Q: The target is a polymerase beta nucleotidyltransferase domain-containing protein from Chlorobiaceae.

Target sequence: METKQNVDQQVRDVLRAHSGITLAILFGSMADGTAGPESDLDLAVYAGRPITAEEKIQLIEELALQIGRPVDLVDMKTAGLPVMEQIFAKGRRIIGSNSLSAALLTRYQIDRADFLPIRQRVLEERRRRWIGA

Starting nanobody, numbered sequentially: EVQVVESGGGLVQPGGSLRLSCAASGFSSGIGLRAIGWYRQAPGNQHERVAIINRGGGPYYPDSVKGRFTISRDNAKNTGYLQMNSLKSEDTAVYYCAATTWNGRVTIYWGQGTQVTVSS

Predicted complex (target, then binder):
């Protein structure tokens, strides 16, 4: 029932009624073509502000009704670095401008750069221990 | 157990009208009806969403039915309605109602469907 083009249009149709959502990116197995019958729809959305719990539930309900799958909805305003990495690495944009997408990617890259030195120190400490043994 | 029952389908001429009803019942204590959706499927086609109404938002319609179909709900009766006007042969399909509940996750309950036939 779901093809790549069909799913994208179904998501677009739902989001048409939610004008506050200005960017949406499909990610996970539905974006990379590896989805099975039981796979979730993984969708990241951006409204310029944190979406409320009720707004999130309404979006999940409408998407689930449209797509016929469980839905995992991520608010890009509040999402953590691991899920943002997943979104930008392999996500497929459904709605939103190039300029907004680029701005959010830039913000993510800044946030990631602030975090990376800590992660690199931990990895270097583990590698040094093995070499020095 | 939550049950969803459609009614109001039938045979109608092009340009005519029908009103479908969707009655939902069997909700667990503390869990209520949230969203109601109407879907249709013609032979050989995929399911098409034709209307959704949720608790906090306005109704949504695809372009194929916008201006002709109106979804509404009576929360006291846990019942949704689809008013279909200016019907076309392309509207011929089995119409399904879906209802949702929320208890940490969305659960969808589908009706059995009601046939709508638009024919001269």
């Amino acid at each position: 029932m779901e093809t790549k083009q069909n799913v994208d249009q179904q998501v677009r149709d739902v989001l048409r009624a939610h004008s506050g959502i200005t960017l949406a990116i499909l990610f996970g197995s539905m974006a990379d073509g590896t989805a099975g019958p039981e796979s979730d729809l993984d969708l990241a959305v951006y409204a310029g502000r944190p979406i409320t719990a009720e707004e999130k539930i309404q979006l999940i309900e409408e998407l689930a009704l449209q797509i016929g799958r469980p839905v995992d909805l991520v608010d890009m305003k509040t999402a953590g670095l691991p899920v943002m990495e997943q979104i930008f690495a392999k996500g497929r944009r459904i709605i939103g401008s190039n300029s907004l997408s680029a701005a959010l990617l830039t913000r993510y890259q800044i946030d990631r750069a602030d975090f990376l030195p800590i992660r690199q120190r931990v990895l270097e400490e583990r590698r040094r221990r093995w070499i020095g043994a | 157990e939550v049950q969803v029952v459609e009614s109001g389908g039938g045979l109608v001429q092009p340009g005519g009208s029908l009103r479908l009803s969707c009655a939902a019942s069997g909700f667990s204590s503390g869990i209520g009806l949230r969203a109601i959706g109407w879907y249709r499927q013609a032979p050989g086609n995929q399911h098409e969403r034709v209307a959704i109404i949720n608790r906090g938002g306005g109704p949504y319609y695809p372009d194929s039915v916008k201006g002709r179909f109106t979804i509404s709900r009576d929360n006291a009766k846990n019942t949704g309605y689809l008013q279909m006007n200016s019907l076309k042969s392309e509207d011929t399909a089995v119409y399904y109602c879906a209802a949702t509940t929320w208890n940490g996750r969305v659960t969808i309950y589908w009706g059995q469907g009601t046939q709508v036939t638009v024919s001269s």

A: The structures and binding effects here are model predictions, so experiments might show something different.

Q: The first trial is R34N in CDR1. The binder's R34 forms salt bridges with target E54 and E61 and lies against I57. Is the swap likely to make the binder stickier?

A: No, likely far less sticky. No reliable bound pose emerges. Short, neutral asparagine presumably cannot replace arginine's reach and charge at these glutamates.

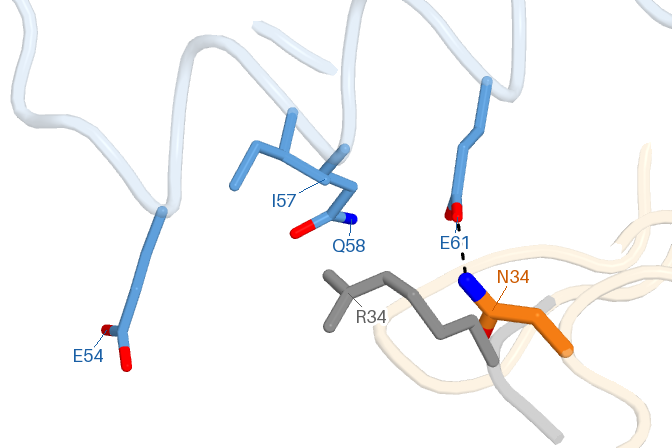
R34N near target E54, I57 and E61, with the old side chain gray, the new one orange and target residues blue. Only one of the repeated predictions is pictured each time, with dashes for its possible hydrogen bonds; the text follows the consensus of the predictions, so the two can differ.

Q: In CDR2, Y60 rests on target A17. What is your best estimate for Y60L: does it strengthen, weaken or preserve binding?

A: Strengthens, by this estimate, and the variant becomes the parent. L60 meets target V14, and binder I52 trades target E62 for Q66. The smaller side chain may seat better on this nonpolar patch, although framework hydrogen bonds to target N6 and D13 are lost.

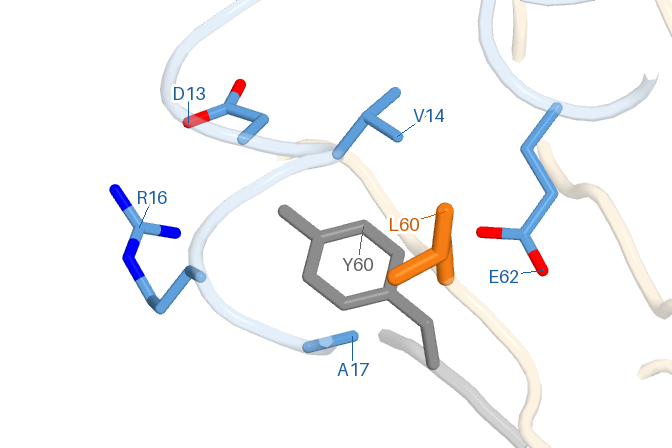
Y60L beside target V14 and A17.

Q: V106 in CDR3 sits against target I60 and E61. What would you expect V106F to do to binding?

A: Probably weaken it greatly. The binder has no dependable placement, which suggests that the ring is too bulky for the space against this helix.

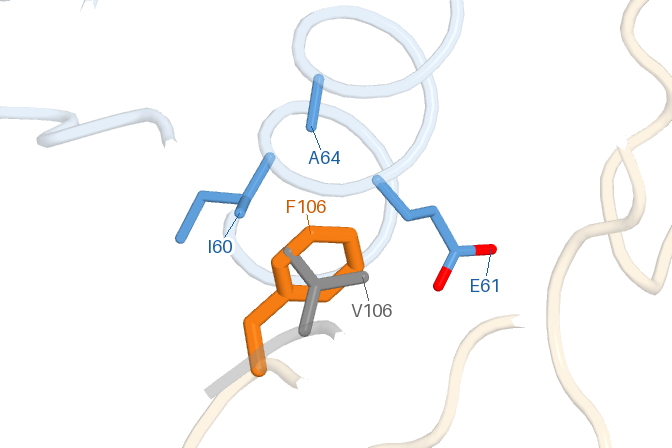
V106F with target I60, E61 and A64.

Q: Next come S28T, I36L, L60Y and W102Y together. In CDR1, S28 has no lasting contact and I36 grazes target L65. L60 touches target V14, and W102 in CDR3 covers target I57 and I60. Does the set strengthen binding?

A: No, predicted binding gets weaker. T28 and L36 behave like their predecessors, Y60 only brushes target A17, and Y102 keeps just I57. Binder I108 also loses target L65. Reduced nonpolar contact may be responsible, but no swap can be singled out.

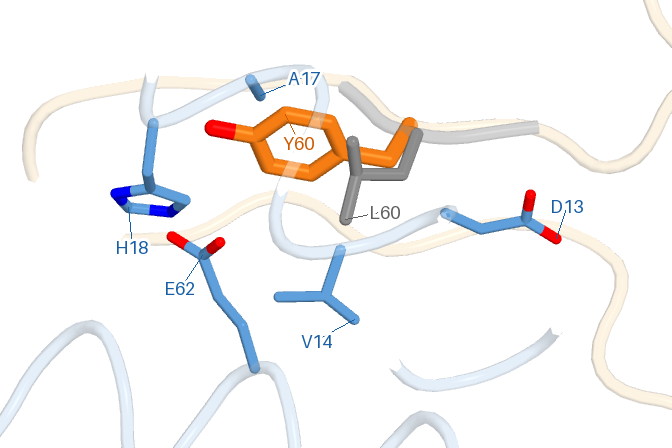
L60Y near target V14, A17 and H18.

Q: A35 in CDR1 skims target E61 and L65, G58 in CDR2 has no stable partner, L60 meets target V14, and I108 in CDR3 leans on target A64 and L65. Are A35G, G58N, L60Y and I108V together likely to make the binder stickier?

A: No, likely much less sticky. Trimming side chains around target L65 could contribute, but without a trustworthy pose the cause stays open.

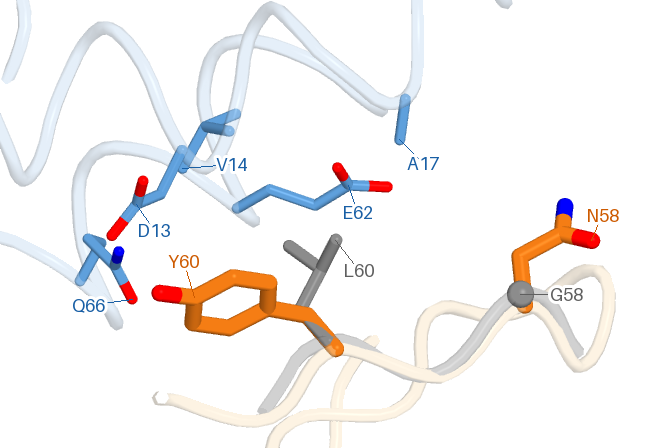
L60Y and G58N laid onto the parent's pose, with target V14, A17, E62 and Q66.

Q: V106I changes the valine against target I60 and E61. Do you estimate stronger, weaker or preserved binding?

A: Weaker, by this estimate. Isoleucine touches the same residues, so the contacts do not explain it. Together with V106F, it suggests little room beyond valine.

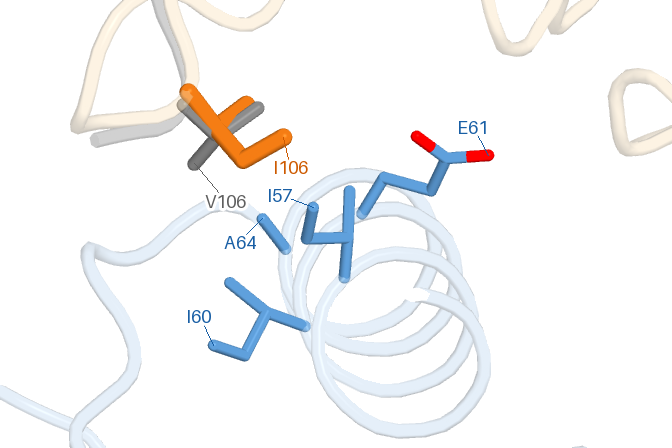
V106I beside target I60 and E61.

Q: A98 in CDR3 only just reaches target L65. What would you expect from A98V?

A: Probably weaker binding. V98 makes fuller contact with L65, but binder R49 and I52 lose packing against target Q66, and L60 leaves target V14. The added bulk may prop that part of the interface apart.

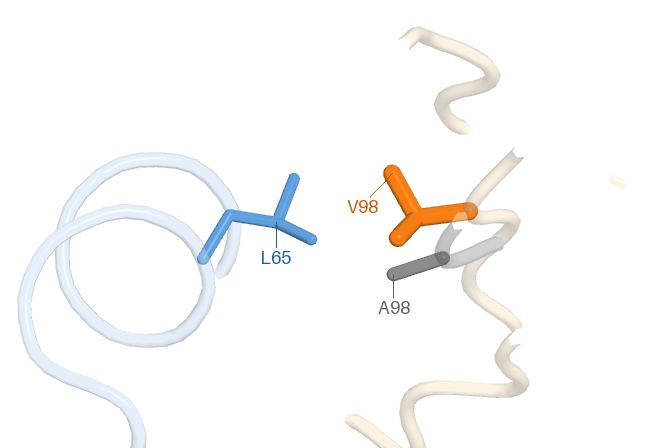
A98V next to target L65.

Q: S28 has no consistent contact with the target. Does S28P strengthen binding?

A: No, predicted binding stays about the same, and the parent is kept. Proline finds no steady partner either, probably because this position lies outside the interface.

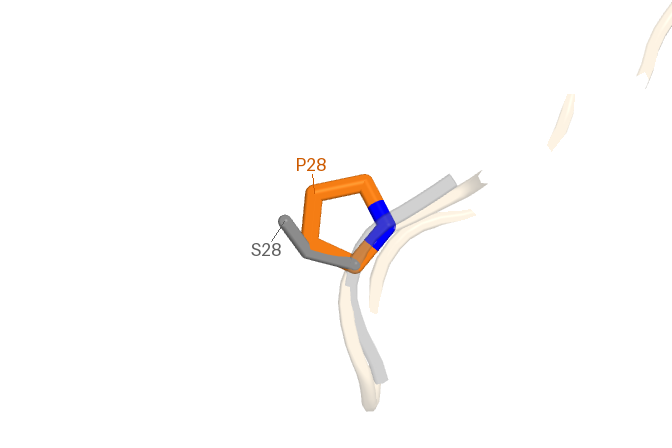
S28P, with no target residue close enough to draw.

Q: In CDR2, I52 contacts target L65 and Q66, N54 hydrogen-bonds to target E62, and L60 meets target V14. Binder A98 grazes L65. Is combining I52V, N54P, L60Y and A98S likely to make the binder stickier?

A: No, likely far less sticky, with no convincing pose. Proline cannot supply asparagine's hydrogen bond and may distort the loop, though its share of the loss is not isolated.

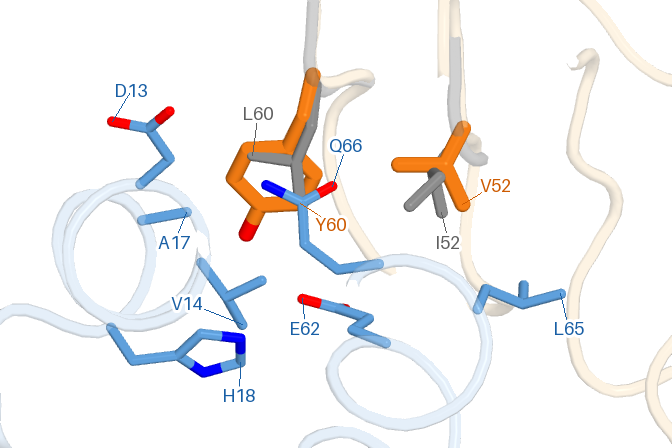
L60Y and I52V laid onto the parent's pose, with target V14, A17, L65 and Q66.

Q: W102 spans target I57 and I60. What is your best estimate for W102I?

A: It weakens binding, by this estimate. I102 reaches only I57, while binder L60 and I108 lose target V14 and L65, respectively. Isoleucine may be a poor substitute for a flat ring on this surface.

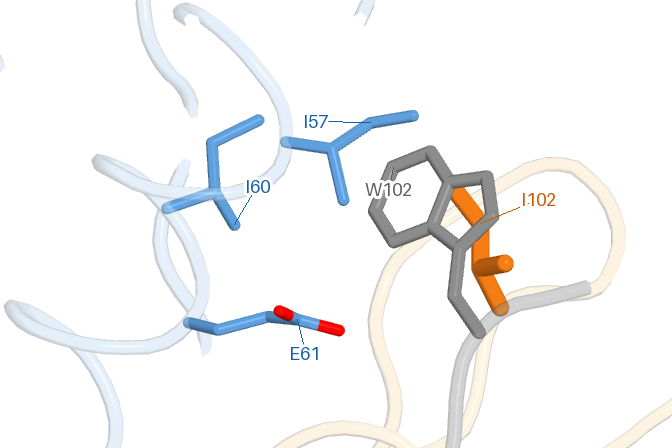
W102I with target I57, I60 and E61.

Q: S28T now comes alone, at the serine with no steady target partner. What would you expect it to do, if anything?

A: Probably nothing, and the parent stays. T28 also makes no lasting contact, so the earlier loss in the set containing it probably comes from the other swaps.

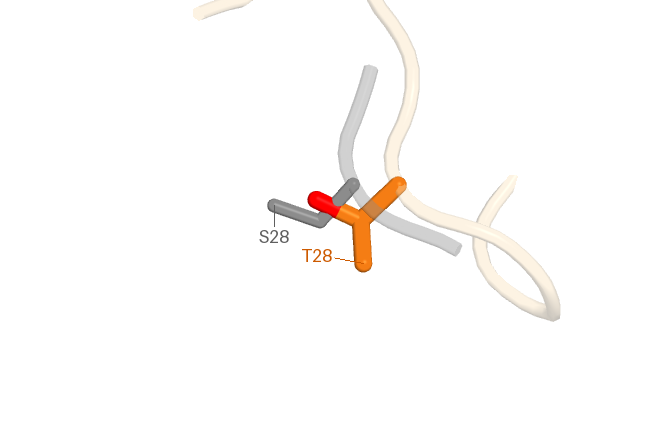
S28T, with no target residue near enough to show.

Q: R34 pairs with target E54 and E61 and also touches I57. Does R34K strengthen binding?

A: No, predicted binding gets much weaker. Lysine touches E61 but forms neither salt bridge, and binder I108 loses target L65. New contacts, including a bridge from binder R105 to target D40, do not compensate. Charge alone seems insufficient without arginine's longer reach and forked tip.

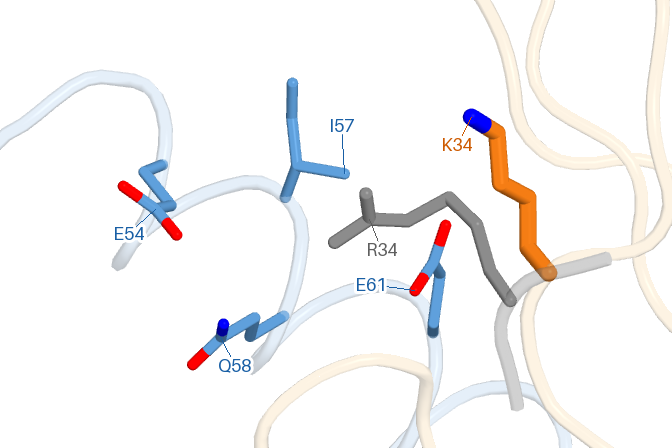
R34K near target E54, I57 and E61.

Q: I52 lies against target L65 and Q66. Is I52Y likely to make the binder stickier?

A: No, likely less sticky. Tyrosine contacts target E62 and L65, and the pose shifts. Binder Y39 gains a hydrogen bond to the backbone of target Q66, but L60 loses target V14. The ring seems to fit only by displacing the binder.

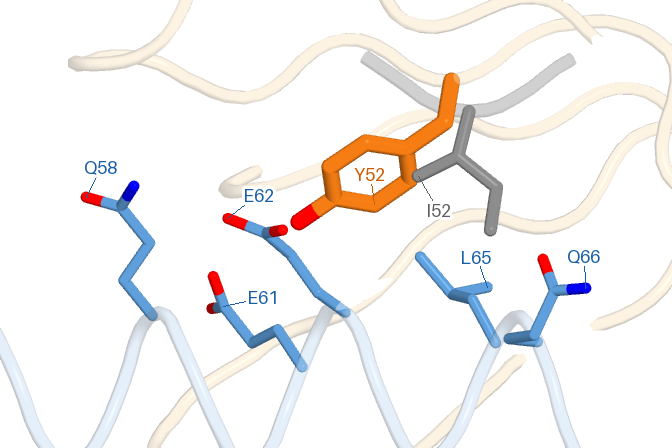
I52Y among target E62, L65 and Q66.

Q: Binder A35 brushes target E61 and L65, N54 bonds to target E62, T100 in CDR3 touches L65, and I108 covers target A64 and L65. How do you estimate A35S, N54D, T100E and I108P together affect binding?

A: They weaken it sharply, by this estimate, leaving no credible pose. The new acids may repel the target's glutamates, and proline may disrupt packing, but these effects cannot be separated.

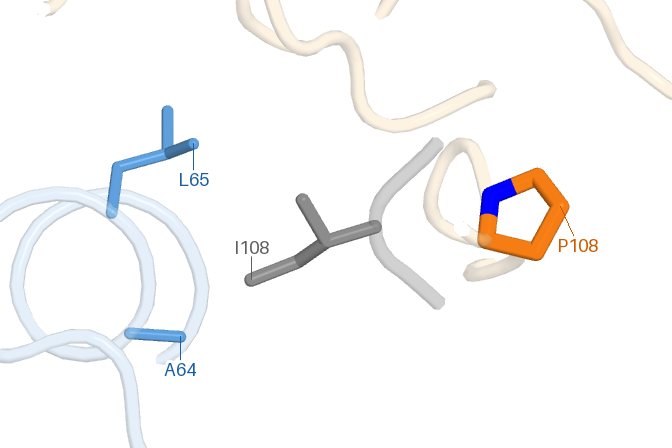
I108P laid onto the parent's pose, beside target A64 and L65.

Q: R55 in CDR2 makes only glancing contact with target E54. What would you expect R55V to do?

A: Probably strengthen binding, and it joins Y60L in the parent. V55 rests on target Q58, and binder N54 gains hydrogen bonds to target E61 and the Q58 backbone, although R34 loses target I57. A compact side chain may let the loop settle closer to the helix.

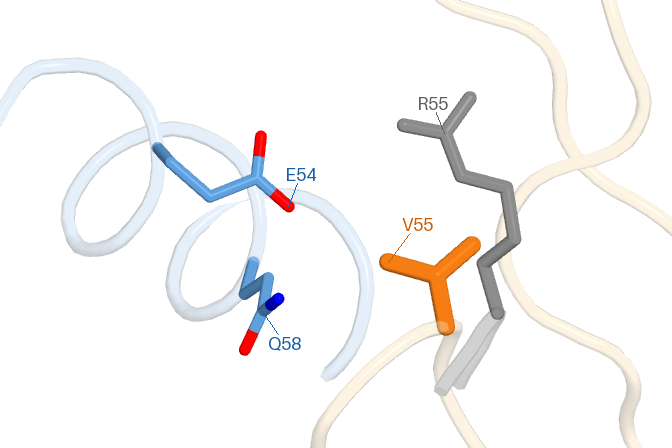
R55V with target E54 and Q58.

Q: In this parent, W102 still covers target I57 and I60. Does W102L strengthen binding?

A: No, modelled binding gets weaker. Leucine keeps only I57, and binder I108 loses target L65. Target E61 hydrogen-bonds to binder T100 instead of N54, and a like-charge approach between binder K66 and target R16 disappears. As with isoleucine, losing the flat ring may be the cost.

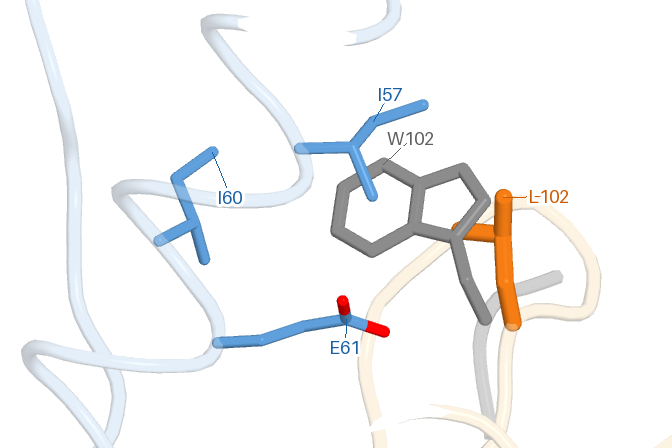
W102L beside target I57, I60 and E61.

Q: Binder I36 skims target L65, I52 meets L65 and Q66, L60 touches V14, and W102 covers I57 and I60. Are I36M, I52L, L60I and W102F together likely to make the binder stickier?

A: Yes, likely stickier, and all four carry forward. M36 has no steady contact, while binder L52, I60 and F102 meet target E62, A17 and I57, respectively. V55's backbone hydrogen-bonds to target Q58. In the framework, Q46 meets target N6 and R49 bonds to the target's D13 backbone instead of Q66, while Y39 loses a bond to the L65 backbone. The gain may reflect a better overall fit, and no single swap can take the credit.

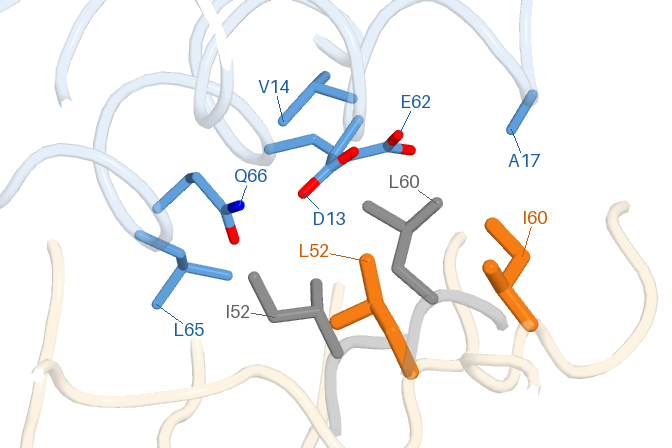
L60I and I52L near target V14, A17, E62 and L65.

Q: Binder N54 now lies against target Q58 and hydrogen-bonds to E61 and E62. Do you estimate that N54R strengthens, weakens or preserves binding?

A: Weakens it greatly, by this estimate. Arginine touches E62 but makes neither hydrogen bond, and binder Q46, R49 and I60 lose contacts with target N6, D13 and A17. Despite its complementary charge, it is probably too long for this site.

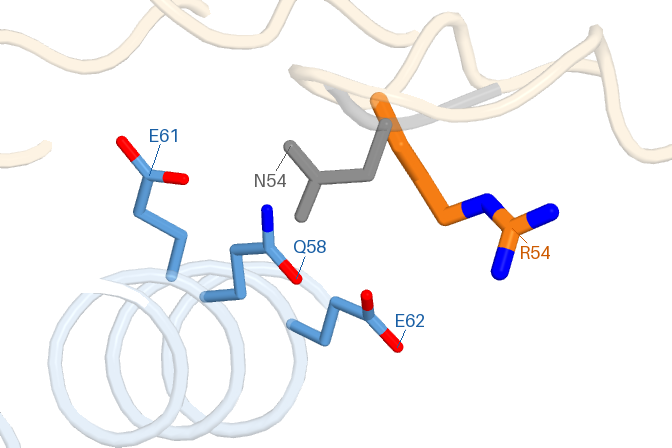
N54R with target Q58, E61 and E62.

Q: Which design comes out best overall?

A: The one carrying I36M, I52L, R55V, Y60I and W102F relative to the start. It is predicted to bind far better, with a confidently modelled interface.

Its sequence is: EVQVVESGGGLVQPGGSLRLSCAASGFSSGIGLRAMGWYRQAPGNQHERVALINVGGGPIYPDSVKGRFTISRDNAKNTGYLQMNSLKSEDTAVYYCAATTFNGRVTIYWGQGTQVTVSS

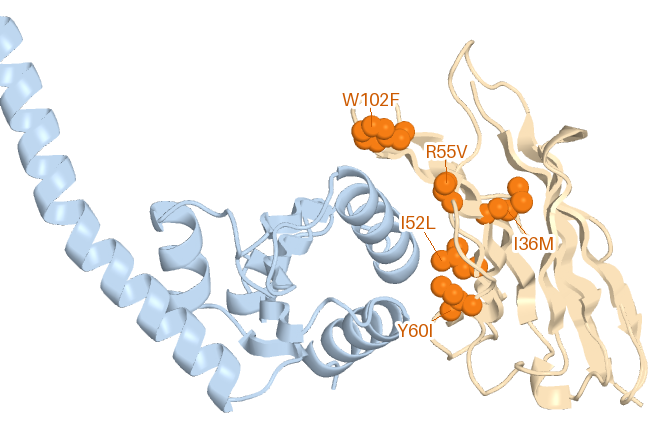
The final complex, with the target pale blue, the binder pale orange and side chains that differ from the start as orange spheres.

Q: What does this target want from a binder?

A: The predictions favor a close fit to the target helix running from E54 to Q66. Its acidic residues take specific partners: arginine at binder 34 for E54 and E61, asparagine at 54 for E61 and E62, and, in the final model, threonine at 100 for E61. A compact valine at 55 suits the spot beside target Q58.

Along the helix's nonpolar surface, they favor valine at binder 106 against target I60, and tryptophan or, in the final combination, phenylalanine at 102 against target I57. Binder Y39, T100, I108 and W110 surround target L65, though none is varied alone. Leucine or isoleucine suits binder 52 and 60, the latter facing target V14 or A17, while framework Q46 and R49 add hydrogen bonds to target N6 and D13.

The predictions argue against replacing binder R34, even with lysine, adding bulk at 98 or 106, or placing tyrosine at 52, arginine at 54, or leucine or isoleucine at 102.